Designing a minibinder against TrbM

The target is the TrbM protein of Brachymonas denitrificans, or possibly one domain of it. Its binding site is a largely helical surface with adjoining loops, mixing aromatic side chains, small alanines and charged residues.

Target sequence: MSHYAIRTALAIASATFCLSQPASASTLFEGDVKLACEAILCLSSGSRPDECTPSLQRFFSIRHKKAWETIQARHDFLRQCPSANQDARMQSLVAAMANAAGSCQASRLNAMLAREKEVTVCEPRPNRGSWRWVHERNEEPACTTRTVRVVDNTLPYYCKAYYHHDYVAPGDLRPPRYVGEPEKGGRWQD

Starting binder, 84 residues: MKEEKALEELFEKIERQIRLFKRASTDGEAFEVFELAMPLATKLLQAQSKYPKSKKFNKAYKKFMDAYDDFLEKNDDFFSFFFE

Every structure and outcome here is computed from a model of the interface, and none is measured. Each mutant is made from, and compared with, the best design so far, called the template. Mutations are always in the binder, whose second and third helices face the target.

We begin with Ala41→Ile, and predicted affinity worsens. Ala41, in the second helix, rests against the target's Trp68. With isoleucine the model finds no reliable placement for the binder, perhaps because a branched side chain crowds the ring.

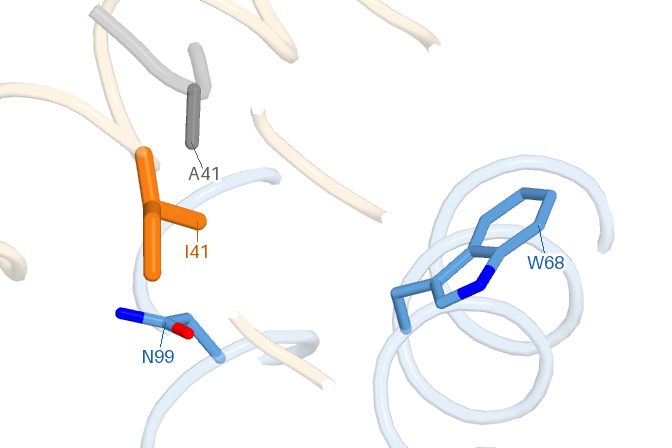
Ala41→Ile near the target's Trp68 and Asn99, with the old side chain gray, the new one orange and target residues blue. The close-ups each come from a single predicted structure, whose polar contacts are dashed; the discussion ignores those that don't recur across predictions.

Against the template, the mutant with Ala41→Gly, Phe81→Tyr and Phe83→Tyr ranks lower for predicted binding. Glycine removes the methyl group that meets the target's Trp68. The tyrosines add hydroxyls to rings near the end of the third helix, where Phe81 lies against the target's Arg108 and Met112, and Phe83 against its Ala67. The new arrangement is uncertain, and no single mutation can be blamed.

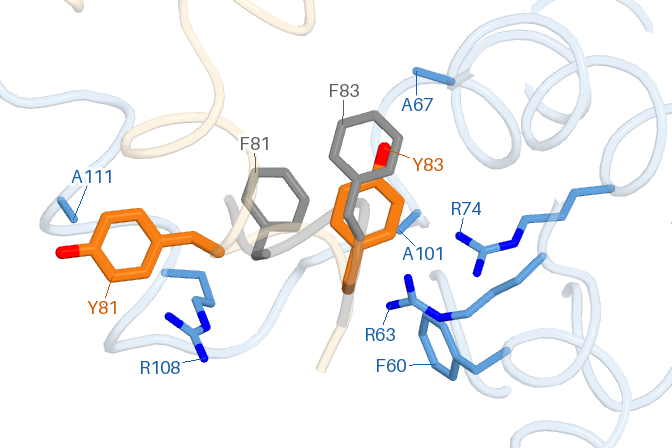
Phe81→Tyr and Phe83→Tyr, with target residues including Arg63, Ala67 and Arg108.

With Gln46→Tyr, Asp69→Met and Leu72→Trp, expected affinity falls sharply. In the template, Gln46 touches the target's Gln91, Asp69 hydrogen-bonds to the backbone of its Trp68, and Leu72 contacts its Ala67. Methionine cannot replace that bond, and the aromatic rings need more room. Any of these may explain why no convincing complex emerges.

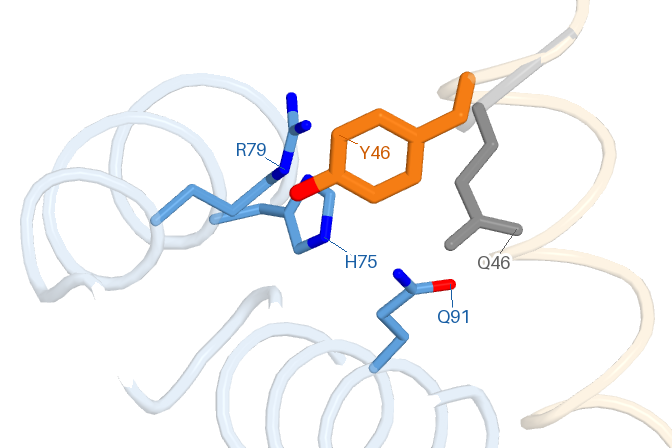
Gln46→Tyr, laid onto the template's pose, near the target's His75, Arg79 and Gln91.

Introduce Glu84→Ser and predicted binding declines. The binder's last residue forms a salt bridge with the target's Arg108. Serine's short, neutral side chain cannot do the same, which may be why the model no longer places the binder with certainty.

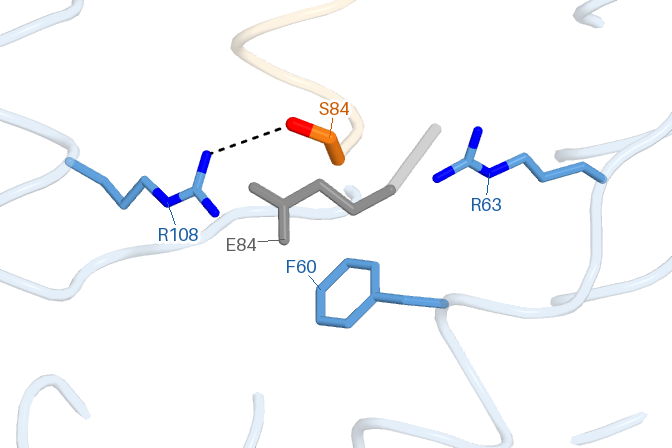
Glu84→Ser near the target's Phe60, Arg63 and Arg108.

Computationally, the binder carrying Tyr68→Arg binds far less favorably than the template. The binder's Tyr68, in the third helix, lies against the target's Trp68 and Ile71. The mutant has no dependable binding position, suggesting that a flexible, charged chain is a poor substitute for a ring on this nonpolar patch.

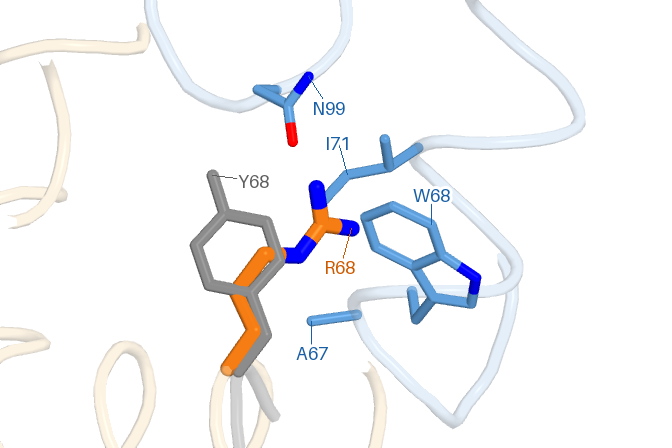
Tyr68→Arg, laid onto the template's pose, near the target's Ala67, Trp68 and Ile71.

Next comes Glu35→His, and predicted affinity worsens greatly. Glu35, in the second helix, only grazes the target's Pro156, yet the mutant cannot be placed reliably. So faint a contact does not explain the result.

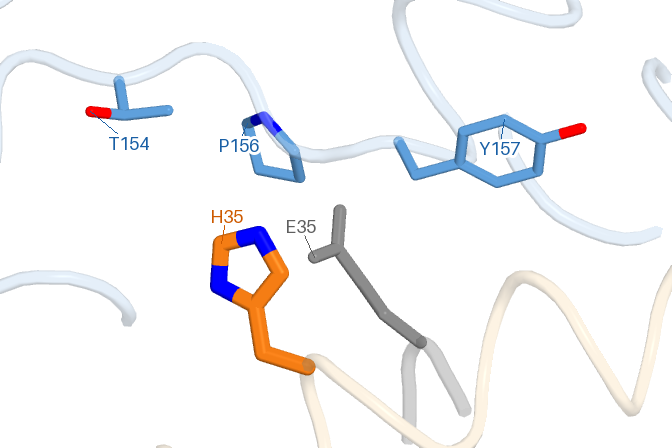
Glu35→His near the target's Thr154, Pro156 and Tyr157.

Compared with the template, Leu45→Ser ranks far lower for predicted binding. Leu45 fits among the target's Trp68, His75 and Ala95. Small, polar serine would probably leave that space unfilled, and the modelled complex becomes doubtful.

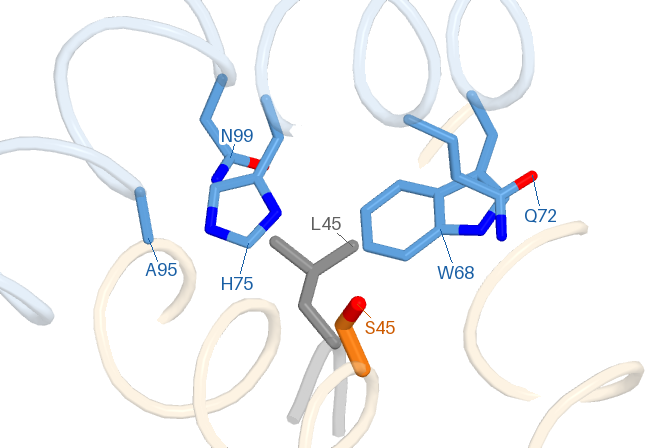
Leu45→Ser, laid onto the template's pose, near the target's Trp68, His75 and Ala95.

With Glu35→Val, Gln46→Asn and Asp69→Val, computed affinity drops steeply. Valine at 69 cannot make aspartate's hydrogen bond to the target's Trp68 backbone, and asparagine has less reach toward its Gln91. Both valines also suit helices poorly. No trustworthy structure results, and the effects cannot be separated.

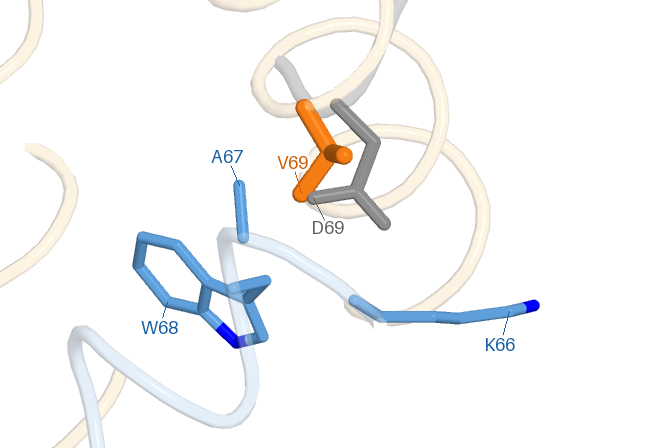
Asp69→Val, laid onto the template's pose, near the target's Lys66, Ala67 and Trp68.

Introduce Met65→Arg, Asp69→Asn and Phe81→Pro, and predicted binding improves. Arg65, in the third helix, keeps methionine's contact with the target's Trp68 and adds a salt bridge to its Glu69. The binder's Asn69 retains the hydrogen bond to the Trp68 backbone, adds bonds to the target's Ala67 backbone and Glu69, and touches its Lys66. Unlike aspartate, an amide can donate hydrogen bonds and does not repel glutamate.

Pro81 gives up the contacts with the target's Arg108 and Met112. Elsewhere, Leu45 now reaches the target's Gln72, while Phe83 leaves its Ala67. The credit belongs to the three mutations together, and this mutant becomes the template.

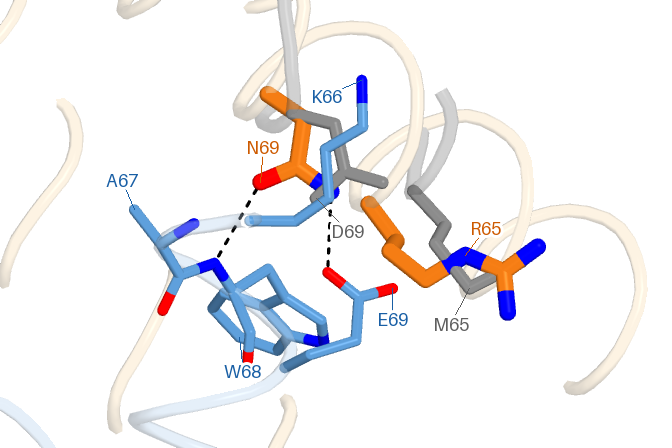
Asp69→Asn and Met65→Arg beside the target's Lys66, Ala67, Trp68 and Glu69.

In the model, the binder carrying Asn69→Gln binds much less favorably than the template. Glutamine still touches the target's Lys66 and Trp68, but the hydrogen bonds at this position disappear. So do Arg65's salt bridge, Leu45's contact with the target's Gln72 and Tyr68's with its Ile71, although Phe82 newly meets its Tyr158. One extra methylene apparently puts the same amide out of register.

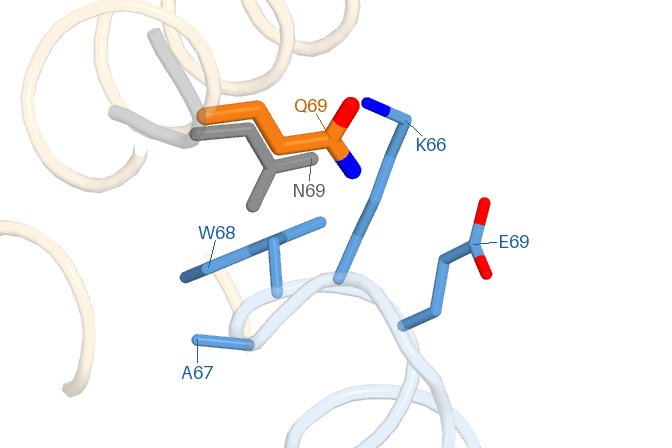
Asn69→Gln beside the target's Lys66, Ala67, Trp68 and Glu69.

We turn to Phe79→His, and predicted affinity is about the same. Phe79, late in the third helix, makes no consistent contact, and histidine merely brushes the target's Ala67. Little seems at stake here, and the template keeps phenylalanine.

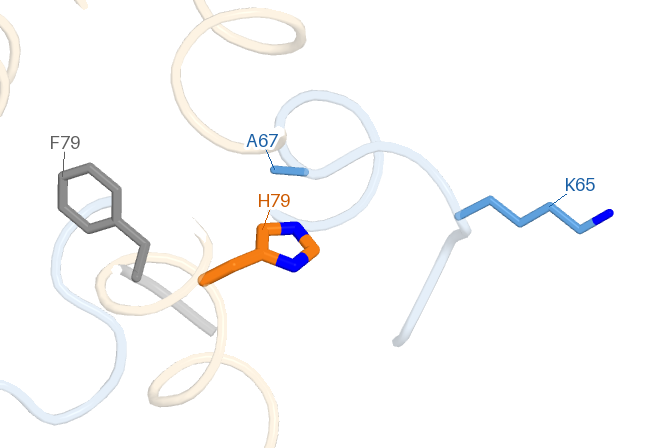
Phe79→His, with the old binder laid onto the new pose, near the target's Lys65 and Ala67.

Set against the template, Ser49→Ile ranks higher for predicted binding. Ser49, in the second helix, has no lasting contact, whereas isoleucine reaches the target's Arg79. Arginine has a hydrocarbon stem, so a larger nonpolar neighbor can plausibly bury surface against it. Ile49 joins the template.

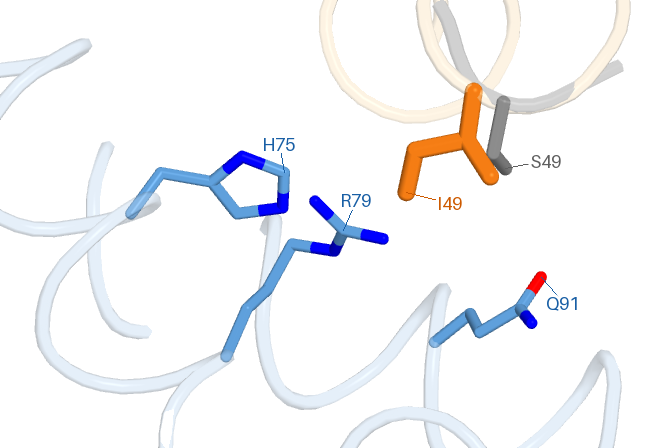
Ser49→Ile near the target's His75, Arg79 and Gln91.

With Glu35→Arg, expected affinity rises. In the current template, Glu35 touches the target's Tyr157 and hydrogen-bonds to its backbone. Arginine instead lies against the target's Met112 and bonds to the backbone of Met112 and Ala114. Its length and hydrogen-bond donors probably suit those carbonyls.

Elsewhere, Phe31 gains the target's Ala111, Leu44 gains its Trp68, and Met38 shifts from its Ala100 to Ala101, while Gln48 loses a hydrogen bond to its Gln72. Arg35 is carried forward.

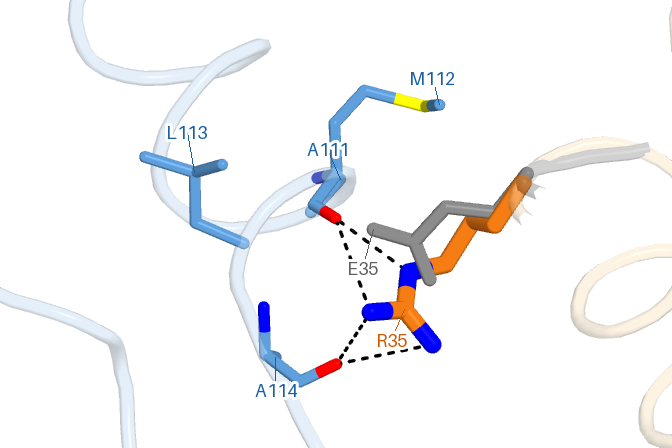
Glu35→Arg, with the old binder laid onto the new pose, beside the target's Ala111, Met112, Leu113 and Ala114.

Introduce Arg35→Ile, Thr42→Gly and Phe82→Leu, and predicted binding declines markedly. Ile35 loses arginine's backbone bonds and finds no steady partner. Thr42 sits against the target's Ala95 and Ala96 and hydrogen-bonds to its Asn99, whereas glycine hardly reaches Ala95. Residue 82 moves from the target's Arg108 to its Met112. The neighboring gains that came with Arg35 also vanish, though Gln46 and Gln48 regain earlier contacts. The losses along the second helix are a likely cause, but no mutation is tested alone.

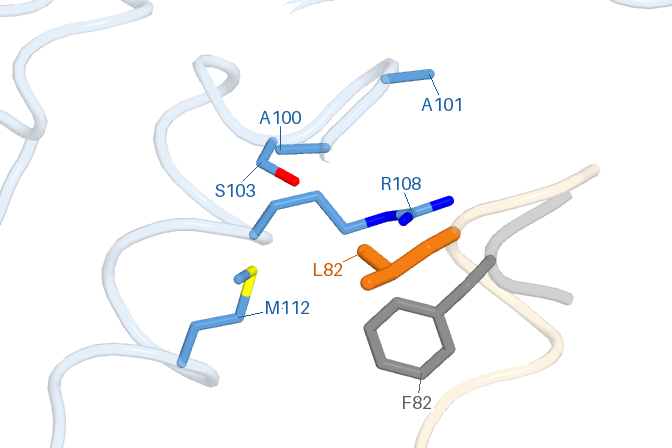
Phe82→Leu near the target's Ala101, Arg108 and Met112.

Computationally, the binder carrying Tyr68→Ser, Asn69→Asp and Pro81→Lys binds far less favorably than the template. Serine removes the ring lying against the target's Ala67 and Trp68. Aspartate replaces the hydrogen-bonding amide with a negative charge beside the target's Glu69. Lysine puts a positive charge near the target's Arg108, to which Pro81's backbone now bonds. Each could contribute, but the model cannot settle on a complex.

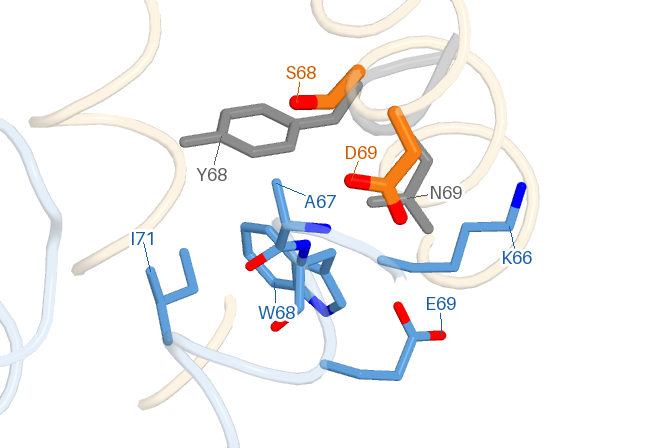
Asn69→Asp and Tyr68→Ser, laid onto the template's pose, near the target's Ala67, Trp68, Glu69 and Ile71.

The best design therefore carries Glu35→Arg, Ser49→Ile, Met65→Arg, Asp69→Asn and Phe81→Pro. Its predicted binding is far better than the starting binder's, and its interface is modelled with confidence.

Final binder: MKEEKALEELFEKIERQIRLFKRASTDGEAFEVFRLAMPLATKLLQAQIKYPKSKKFNKAYKKFRDAYNDFLEKNDDFFSPFFE

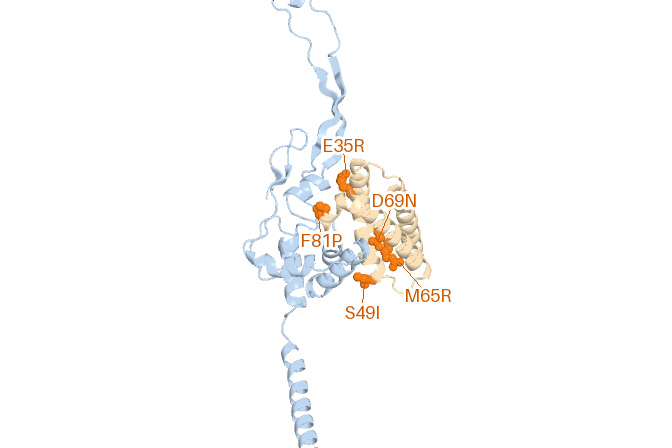
The final complex, with the target pale blue, the binder pale orange and side chains that differ from the start as orange spheres.

The predictions favor a binder that surrounds the target's Trp68 with close-fitting side chains: a small one at binder position 41, leucine at 45 and an aromatic ring at 68, supported by Leu44, Tyr61 and Phe64. Beside this core, they favor asparagine at 69 for the target's backbone and Glu69, accompanied by arginine at 65. Farther out, they favor isoleucine at 49 against the target's Arg79 and arginine at 35 for the backbone of its Met112 and Ala114. The binder's Phe31, Phe34, Met38 and Thr42 cover the target's alanine-rich surface and Met112.

The predictions disfavor added bulk at 41, a small polar residue at 45, arginine at 68, a longer amide at 69 and histidine at 35. Serine at 84 also fares worse in the starting binder, although Glu84's salt bridge is absent from the final interface. Overall, the modelled site prefers snug nonpolar packing around its tryptophan, bordered by hydrogen-bond donors of just the length needed to reach its backbone.